# Substitutions at the interface of a minibinder with a gamma-glutamylcyclotransferase family protein

The starting design was a 79-residue minibinder that laid two helices against a gamma-glutamylcyclotransferase family protein from Eubacteriales.

Target sequence: MKLYIAYGSNLNVEQMKHRCPTAKLVGTGTLENCILDFRCMSSLAFATIHSKVGHYVPVAYWEIDRTAEYTLDVYEGYPRLYDKQLLPITKDGKTQKAIIYVMNELATPGLPSRSYVQTIYKGYLDLGLNVKDLEKICENCGFSLRDML

Starting design: QEETYRLTRSQARYLAILAQQLAQNGNEDAEELVRKLAEALARQAARGGEDDDEPVVTVSLDELRRVVSEEEILAVLRE

Co-folded model of the target and the binder:
Amino acid sequence: MKLYIAYGSNLNVEQMKHRCPTAKLVGTGTLENCILDFRCMSSLAFATIHSKVGHYVPVAYWEIDRTAEYTLDVYEGYPRLYDKQLLPITKDGKTQKAIIYVMNELATPGLPSRSYVQTIYKGYLDLGLNVKDLEKICENCGFSLRDML
Amino acid sequence: QEETYRLTRSQARYLAILAQQLAQNGNEDAEELVRKLAEALARQAARGGEDDDEPVVTVSLDELRRVVSEEEILAVLRE
């Protein structure tokens, strides 16, 4: 069993259970010193993160098995679209590594679709994440969350 | 057309990347295709097979045309 960090559409509990029926939501939190933006490799933009001191990104933690990891690799287009990294996290005084998908550095800024943003927004509601954080992310990327909903 | 294609692991992975972009934008045909590809690829990986020449999934030309362009179909088949 491995830990997986979601920060985009896999915050949506219904979507994640559909994709990975064996996955277990184990908590939420924030990634410190990161920002989220939307980037594309071809035509459509999707969420990714970058290092940025003093900023944070709301996340969910999923416990996944090998089958779920194989499935996520497909949905994320690993290794072509997203790279897969191991990020150390500390929980209850115990340090463990969690899987996170981060988009290839060749990706350029782009506008996400309404449907994609709505999926992320539903994830924030499902998990009790602060919608103001998502609003700020959207503003920083040049669009209004309200206009997407 | 009733033409079908037996895709290798590399071809199925590339098709999934193309289809996932539309699936995440609400395209139901693309979502169904990505799920089919993901299930086949995960099953093959669980068996421990790494033979990239072995077909992992069959798709029809109709399935492909609902999701990707003719140029993209050719790119997948040449992968």

On binder helix 1, Ile17 rested against target Gly77 and Arg80, while Gln21, Gln24 and Asn25 met a patch formed by target Ser42, Leu44, Phe46 and Ser113. On helix 2, Val34, Ala38, Leu41 and Ala45 followed the target helix bearing Tyr70, Thr71, Val74 and Tyr75, and Arg35 hydrogen-bonded to target His18.

All structures and binding effects described here were computed and await experimental testing. Each design was built on the current lead, initially the starting design, which was replaced only when predicted binding improved.

## The polar residues of helix 1

Following Q24E, the target was predicted to be bound about as well as by the current lead. Glutamate kept the glutamine's contact with target Phe46, reached Tyr116 and formed a salt bridge with Arg19. The cost of stripping water from a charged group may have offset the new pairing, and the substitution was not retained.

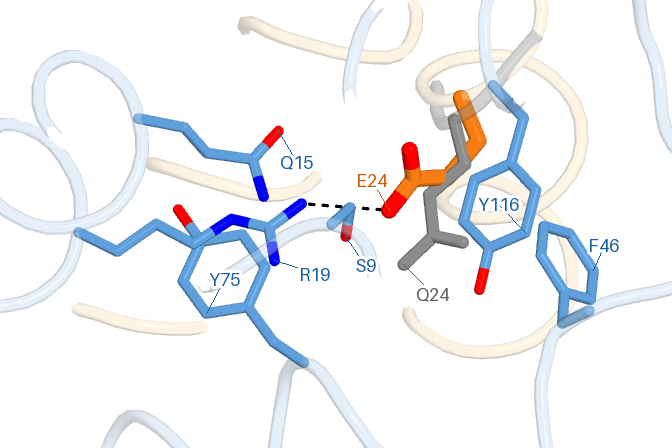
Q24E near target Arg19, Phe46 and Tyr116, with the old side chain in gray, the new one in orange and target residues in blue. The close-ups each come from a single predicted structure, whose polar contacts are dashed; the text follows the consensus of the predictions, so the two can differ.

When Q21V/N25E was engineered into the binder, the target was expected to find it a looser partner. Val21 lay against target Leu44, giving up the glutamine's hydrogen bond to Ser42 and contact with Phe46. Glu25 stayed beside target Leu44 but lacked the asparagine's hydrogen bond to Ser113. Either lost polar interaction could have mattered.

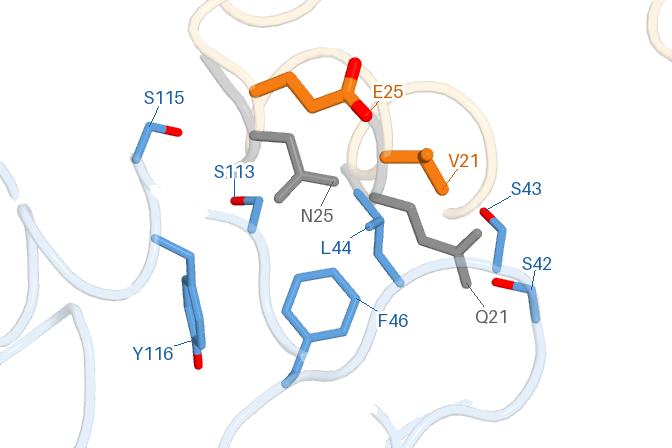
Q21V/N25E with target Ser42, Leu44, Phe46 and Ser113.

Following Q21M/E79S, the binder was predicted to bind more weakly. Methionine touched target Ser42, Phe46 and Leu81 but did not reproduce the glutamine's hydrogen bond to Ser42. Binder position 79 had no persistent contact before or after. Both designs replacing Gln21 thus suggested a preference for its amide over a nonpolar group, although neither isolated it.

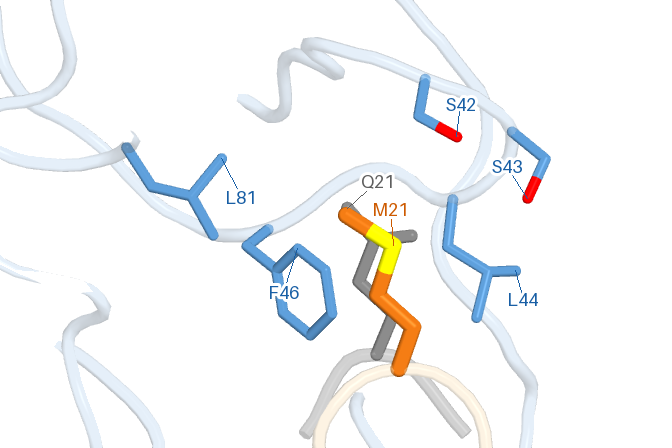
Q21M with target Ser42, Phe46 and Leu81.

## Helix 2 along the target helix

With R35Q/L41D, the modelled association with the target seemed to deteriorate. Gln35 hydrogen-bonded to target Tyr75 instead of His18, which binder Glu31 then engaged. Asp41 remained against target Val74, as leucine had been. Placing a carboxylate on that nonpolar side chain was a plausible cause, though the two substitutions were not separated.

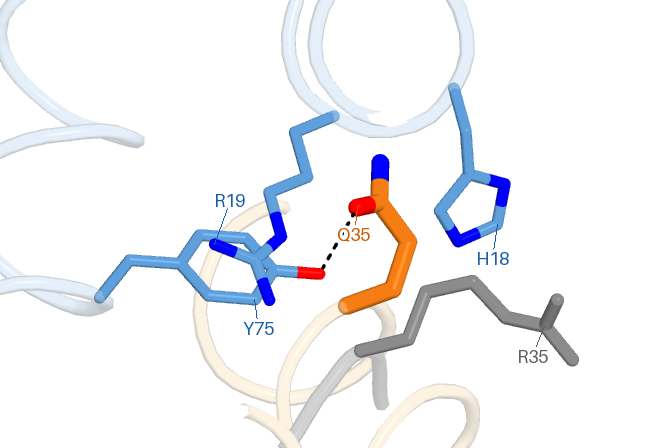
R35Q with target His18, Arg19 and Tyr75.

Following A46L, the target was predicted to be bound better than by the current lead. Alanine had made no lasting contact, whereas leucine reached target Tyr70, probably extending the hydrophobic face of helix 2 over its ring. Elsewhere, binder Gln21 gained a hydrogen bond to target Ser43, and the backbone of binder Gln24 gained one to target Ser115. This design became the current lead.

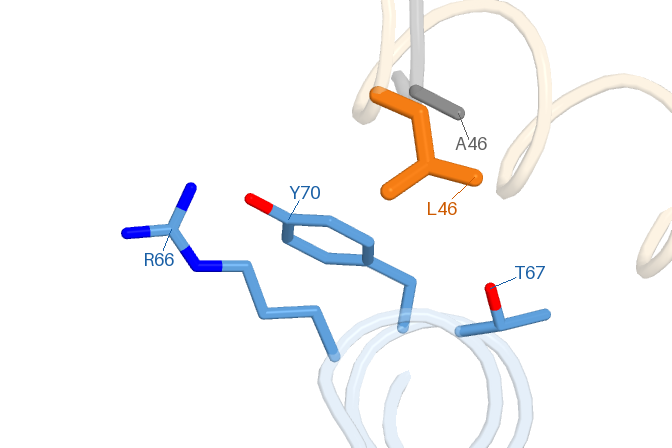
A46L with target Arg66, Thr67 and Tyr70.

Introducing L46H made the binder a looser predicted partner for the target. Histidine left target Tyr70 and only grazed Arg66 and Thr67, consistent with a polar ring being a poor replacement for an aliphatic chain here. Binder Tyr14 and Gln21 also lost their interactions with target Arg80 and Ser43, respectively. New contacts from binder Glu31 to target His18, Arg19 and Tyr75 evidently did not compensate, and Leu46 stayed.

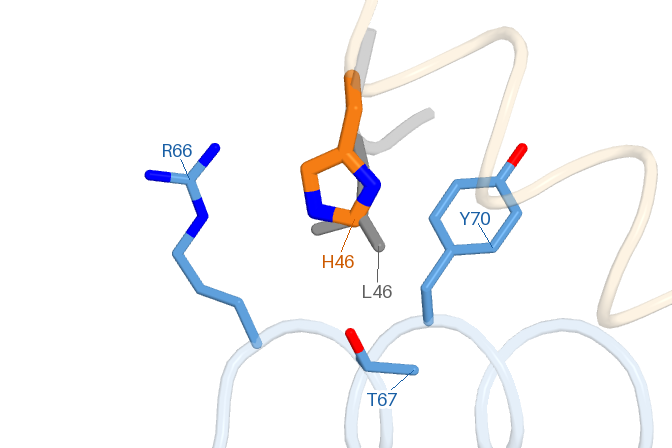
L46H with target Arg66, Thr67 and Tyr70.

Following A38L, the binder was computed to bind far more weakly. Alanine had sat directly against target Val74, but the leucine variant could not be placed reliably on the target, so its contacts were unknown. One inference was that the helices approached too closely here to admit a large side chain.

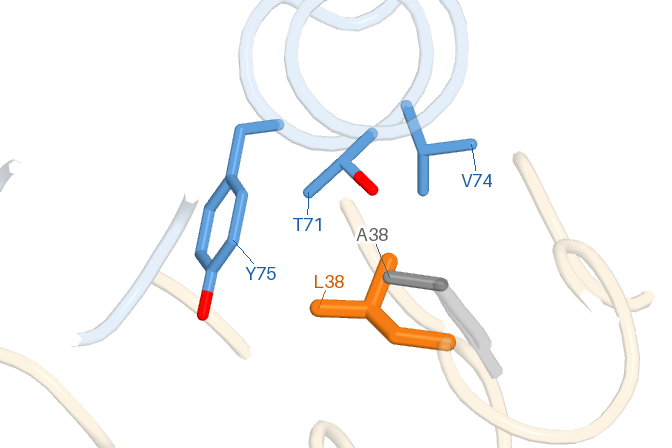
A38L with target Thr71, Val74 and Tyr75.

With R35D/A38V, the predicted association appeared to weaken. Asp35 hydrogen-bonded to target His18, as arginine had, and also to Tyr75. Val38 touched target Thr71 and Tyr75 in addition to Val74. In light of the leucine result, these extra contacts may have reflected crowding, although the aspartate could also have contributed.

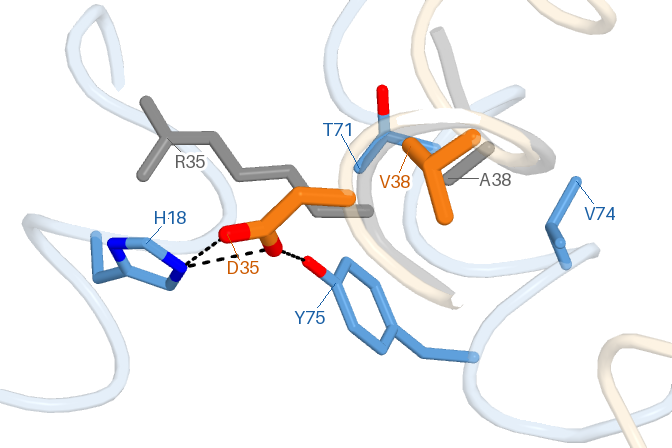
R35D/A38V with target His18, Thr71, Val74 and Tyr75.

## Around target Arg80, Tyr70 and Arg19

Following I17Y/A42Q, the target was expected to be bound about as well as by the current lead. Tyr17 preserved the isoleucine's contacts with target Arg80 and Leu81 but not Gly77. Gln42 settled against target Thr67, where alanine had only brushed Thr67, Tyr70 and Thr71. Elsewhere, binder Gln20 gained packing and Gln24 switched hydrogen-bond partners, while Gln21 and Leu41 lost contacts. Gains and losses may have cancelled, and neither substitution was kept.

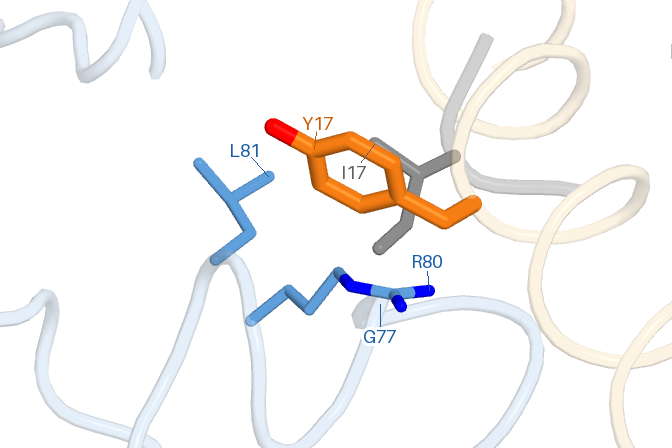
I17Y with target Gly77, Arg80 and Leu81.

When A45R was engineered into the binder, the target was predicted to find it a tighter partner. Arginine kept the alanine's contact with target Tyr70 and added a salt bridge to Asp73. It probably suited this site because its methylene chain could lie along the ring while its charged tip reached the carboxylate. Binder Ala42 and Leu46 also gained packing against target Tyr70 and Arg66, respectively, although the hydrogen bond to target Ser115 was lost. A45R joined A46L in the current lead.

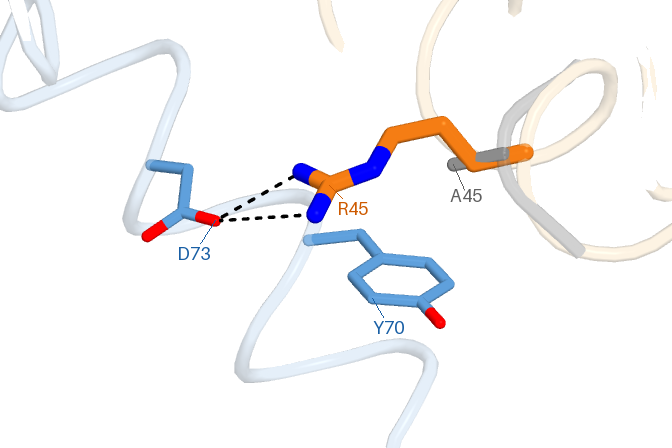
A45R with target Tyr70 and Asp73.

Following Q24E on this new background, the modelled binder bound about as strongly as before. Glutamate retained the contacts with target Phe46 and Tyr116, again paired with Arg19, and hydrogen-bonded to Ser9. Binder Gln20 meanwhile traded a hydrogen bond to the backbone of target Tyr75 for packing against that residue. The salt bridge again brought no net benefit, and Gln24 remained.

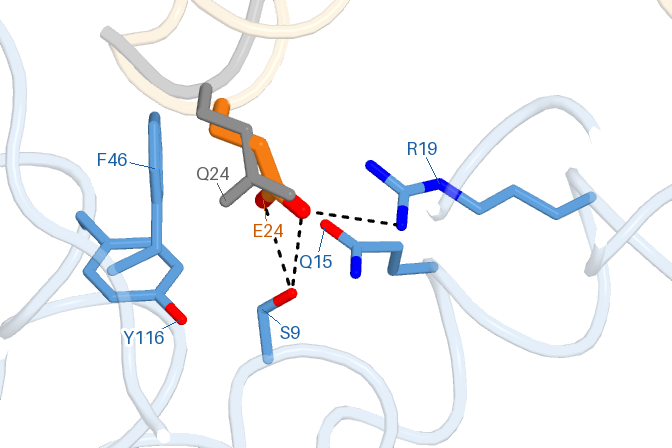
Q24E with target Ser9, Arg19, Phe46 and Tyr116.

With E31I/A42V, the computed association seemed to improve. Val42 covered target Thr71 as well as the Tyr70 that alanine had touched, whereas binder position 31 made no persistent contact in either form. The hydrogen bond to target Ser115 returned, while binder Ile17 and Leu46 lost contact with target Leu81 and Thr67, respectively. Fuller packing by valine was the simplest interpretation, but an indirect effect of Ile31 could not be excluded. Both substitutions were carried forward.

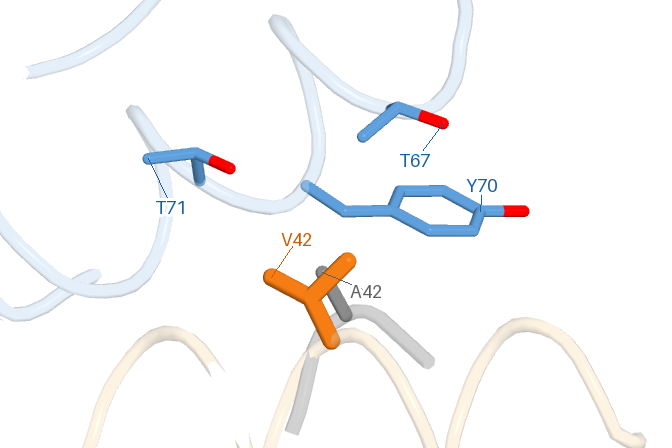
A42V with target Thr67, Tyr70 and Thr71.

## Packing residues on both helices

Following L46I, the target was predicted to be bound about as well as by the current lead. Isoleucine maintained the contact with target Tyr70 but dropped the one with Arg66. Together with the alanine and histidine variants, this suggested that reaching Tyr70 with an aliphatic group mattered more than its branching. Leucine was retained.

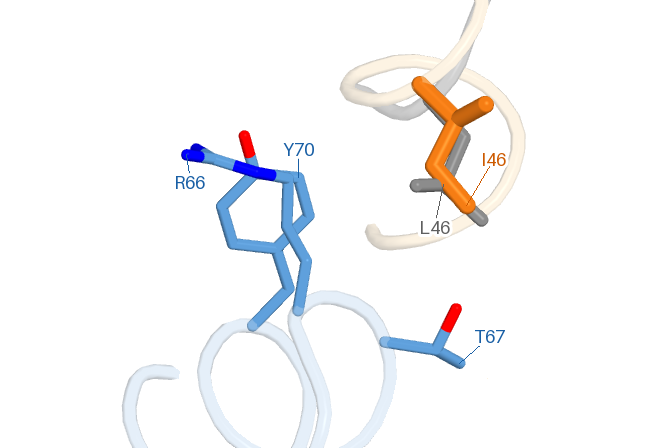
L46I with target Arg66, Thr67 and Tyr70.

Once V34N was introduced, the binder was expected to be a looser partner. Valine had rested against target Tyr75, which asparagine scarcely touched. An amide of similar size presumably offered the ring less nonpolar surface, and asparagine is also a poor helix former.

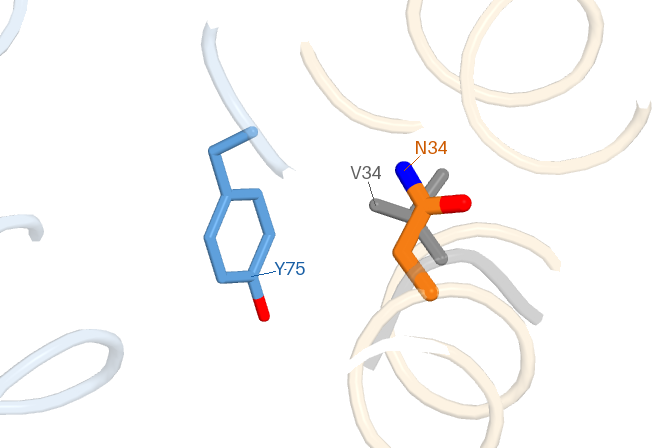
V34N with target Tyr75.

Following Y14Q, the binder was predicted to hold the target more weakly. Tyrosine had lain against target Arg80, whereas glutamine found no stable partner. The salt bridge from binder Glu79 to Arg80 also disappeared, as did hydrogen bonds to target Leu44 and Ser115, despite new contacts with Leu81 and Ser42. Aromatic rings pair well with arginine, and Tyr14 may have helped position Arg80 for its other interactions.

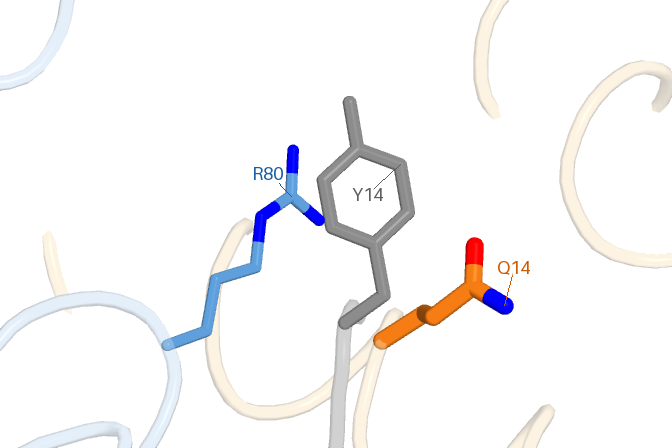
Y14Q with target Arg80.

## Charged residues of the interface

With R45D/E79A, the modelled association seemed to deteriorate sharply. Arg45 had engaged target Tyr70 and Asp73, and Glu79 had paired with target Arg80; neither replacement maintained a contact. The binder shifted, forming new interactions through Gln20, Gln21 and Ala23 while losing others through Arg13, Tyr14 and Ile17. Removing both salt bridges, perhaps with repulsion between binder Asp45 and target Asp73, was a likely cause, but each substitution's share was unresolved.

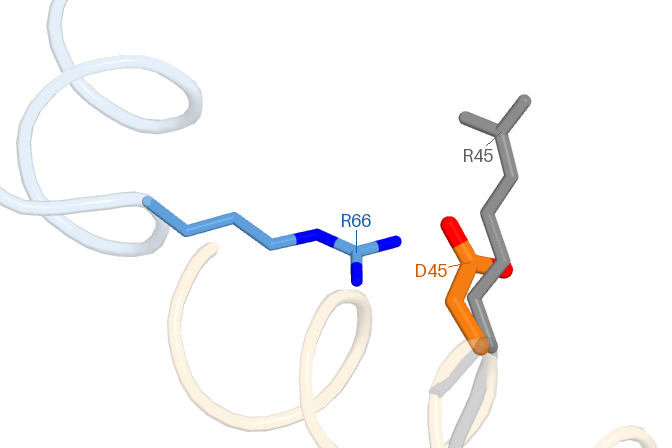
R45D with target Arg66, showing the old binder laid onto the new pose.

Following R35E, the target was computed to be bound about as well as by the current lead. Arginine had only skimmed target His18 and Tyr75, while glutamate packed against His18 and hydrogen-bonded to it. The substitution was not adopted. Tolerance of charge reversal suggested a permissive position, pointing indirectly to L41D and A38V as the liabilities in the earlier pairs.

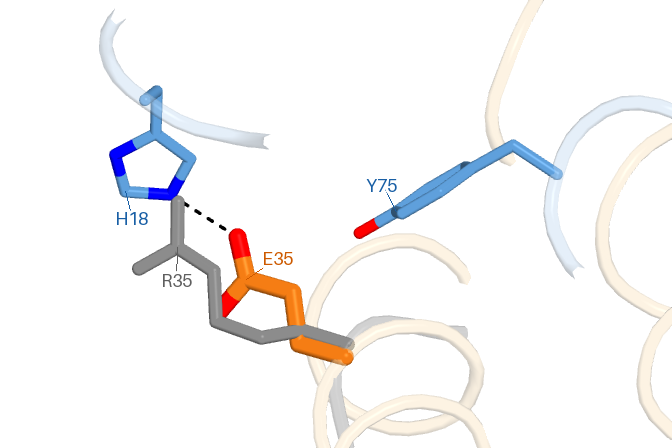
R35E with target His18 and Tyr75.

When R13H/R45W was engineered into the binder, the target was predicted to find it a far looser partner. His13 lost the arginine's hydrogen bond to the backbone of target Tyr78 and made only glancing contact there and at Val74. Trp45 lay against target Arg66 and Tyr70 but could not form the salt bridge to Asp73, and binder Leu46 lost its hold on Tyr70. The bulky indole may have displaced its neighbor, although either substitution could have driven the decline.

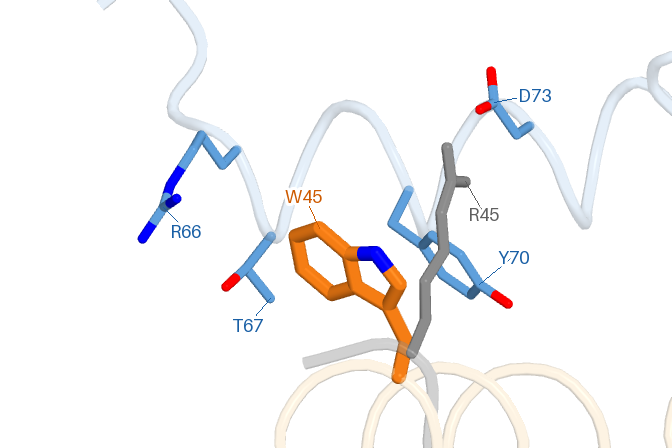
R45W with target Arg66, Thr67, Tyr70 and Asp73.

## The whole interface

The best design carried E31I/A42V/A45R/A46L. It was predicted to bind far better than the starting design, and its interface was modelled with confidence.

Final design: QEETYRLTRSQARYLAILAQQLAQNGNEDAIELVRKLAEALVRQRLRGGEDDDEPVVTVSLDELRRVVSEEEILAVLRE

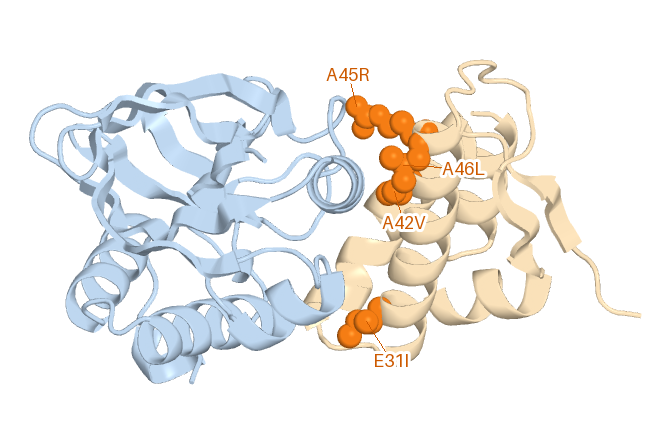
The final complex, with the target in pale blue, the binder in pale orange and side chains that differ from the start as orange spheres.

The predictions favored a largely nonpolar face on helix 2, matched in size to the target surface from Tyr70 to Tyr75. That meant valine at binder position 34, a small alanine at 38, leucine at 41, probably valine at 42, and leucine or isoleucine at 46. Arginine at 45 combined packing against target Tyr70 with a salt bridge to Asp73.

On helix 1, they favored aromatic Tyr14 beside target Arg80, which binder Ile17 and the terminal Glu79 also contacted. Hydrogen bonding by binder Arg13, Gln21 and Asn25 appeared worth preserving, though the evidence came from paired substitutions. Positions 24 and 35 accepted glutamate without predicted gain, despite added contacts.

The clearest things to avoid were bulk at binder position 38, polar replacements at 34 and 46, and loss of the ring at 14. Paired substitutions also argued against aspartate at 41 and against giving up the salt bridges to target Asp73 and Arg80.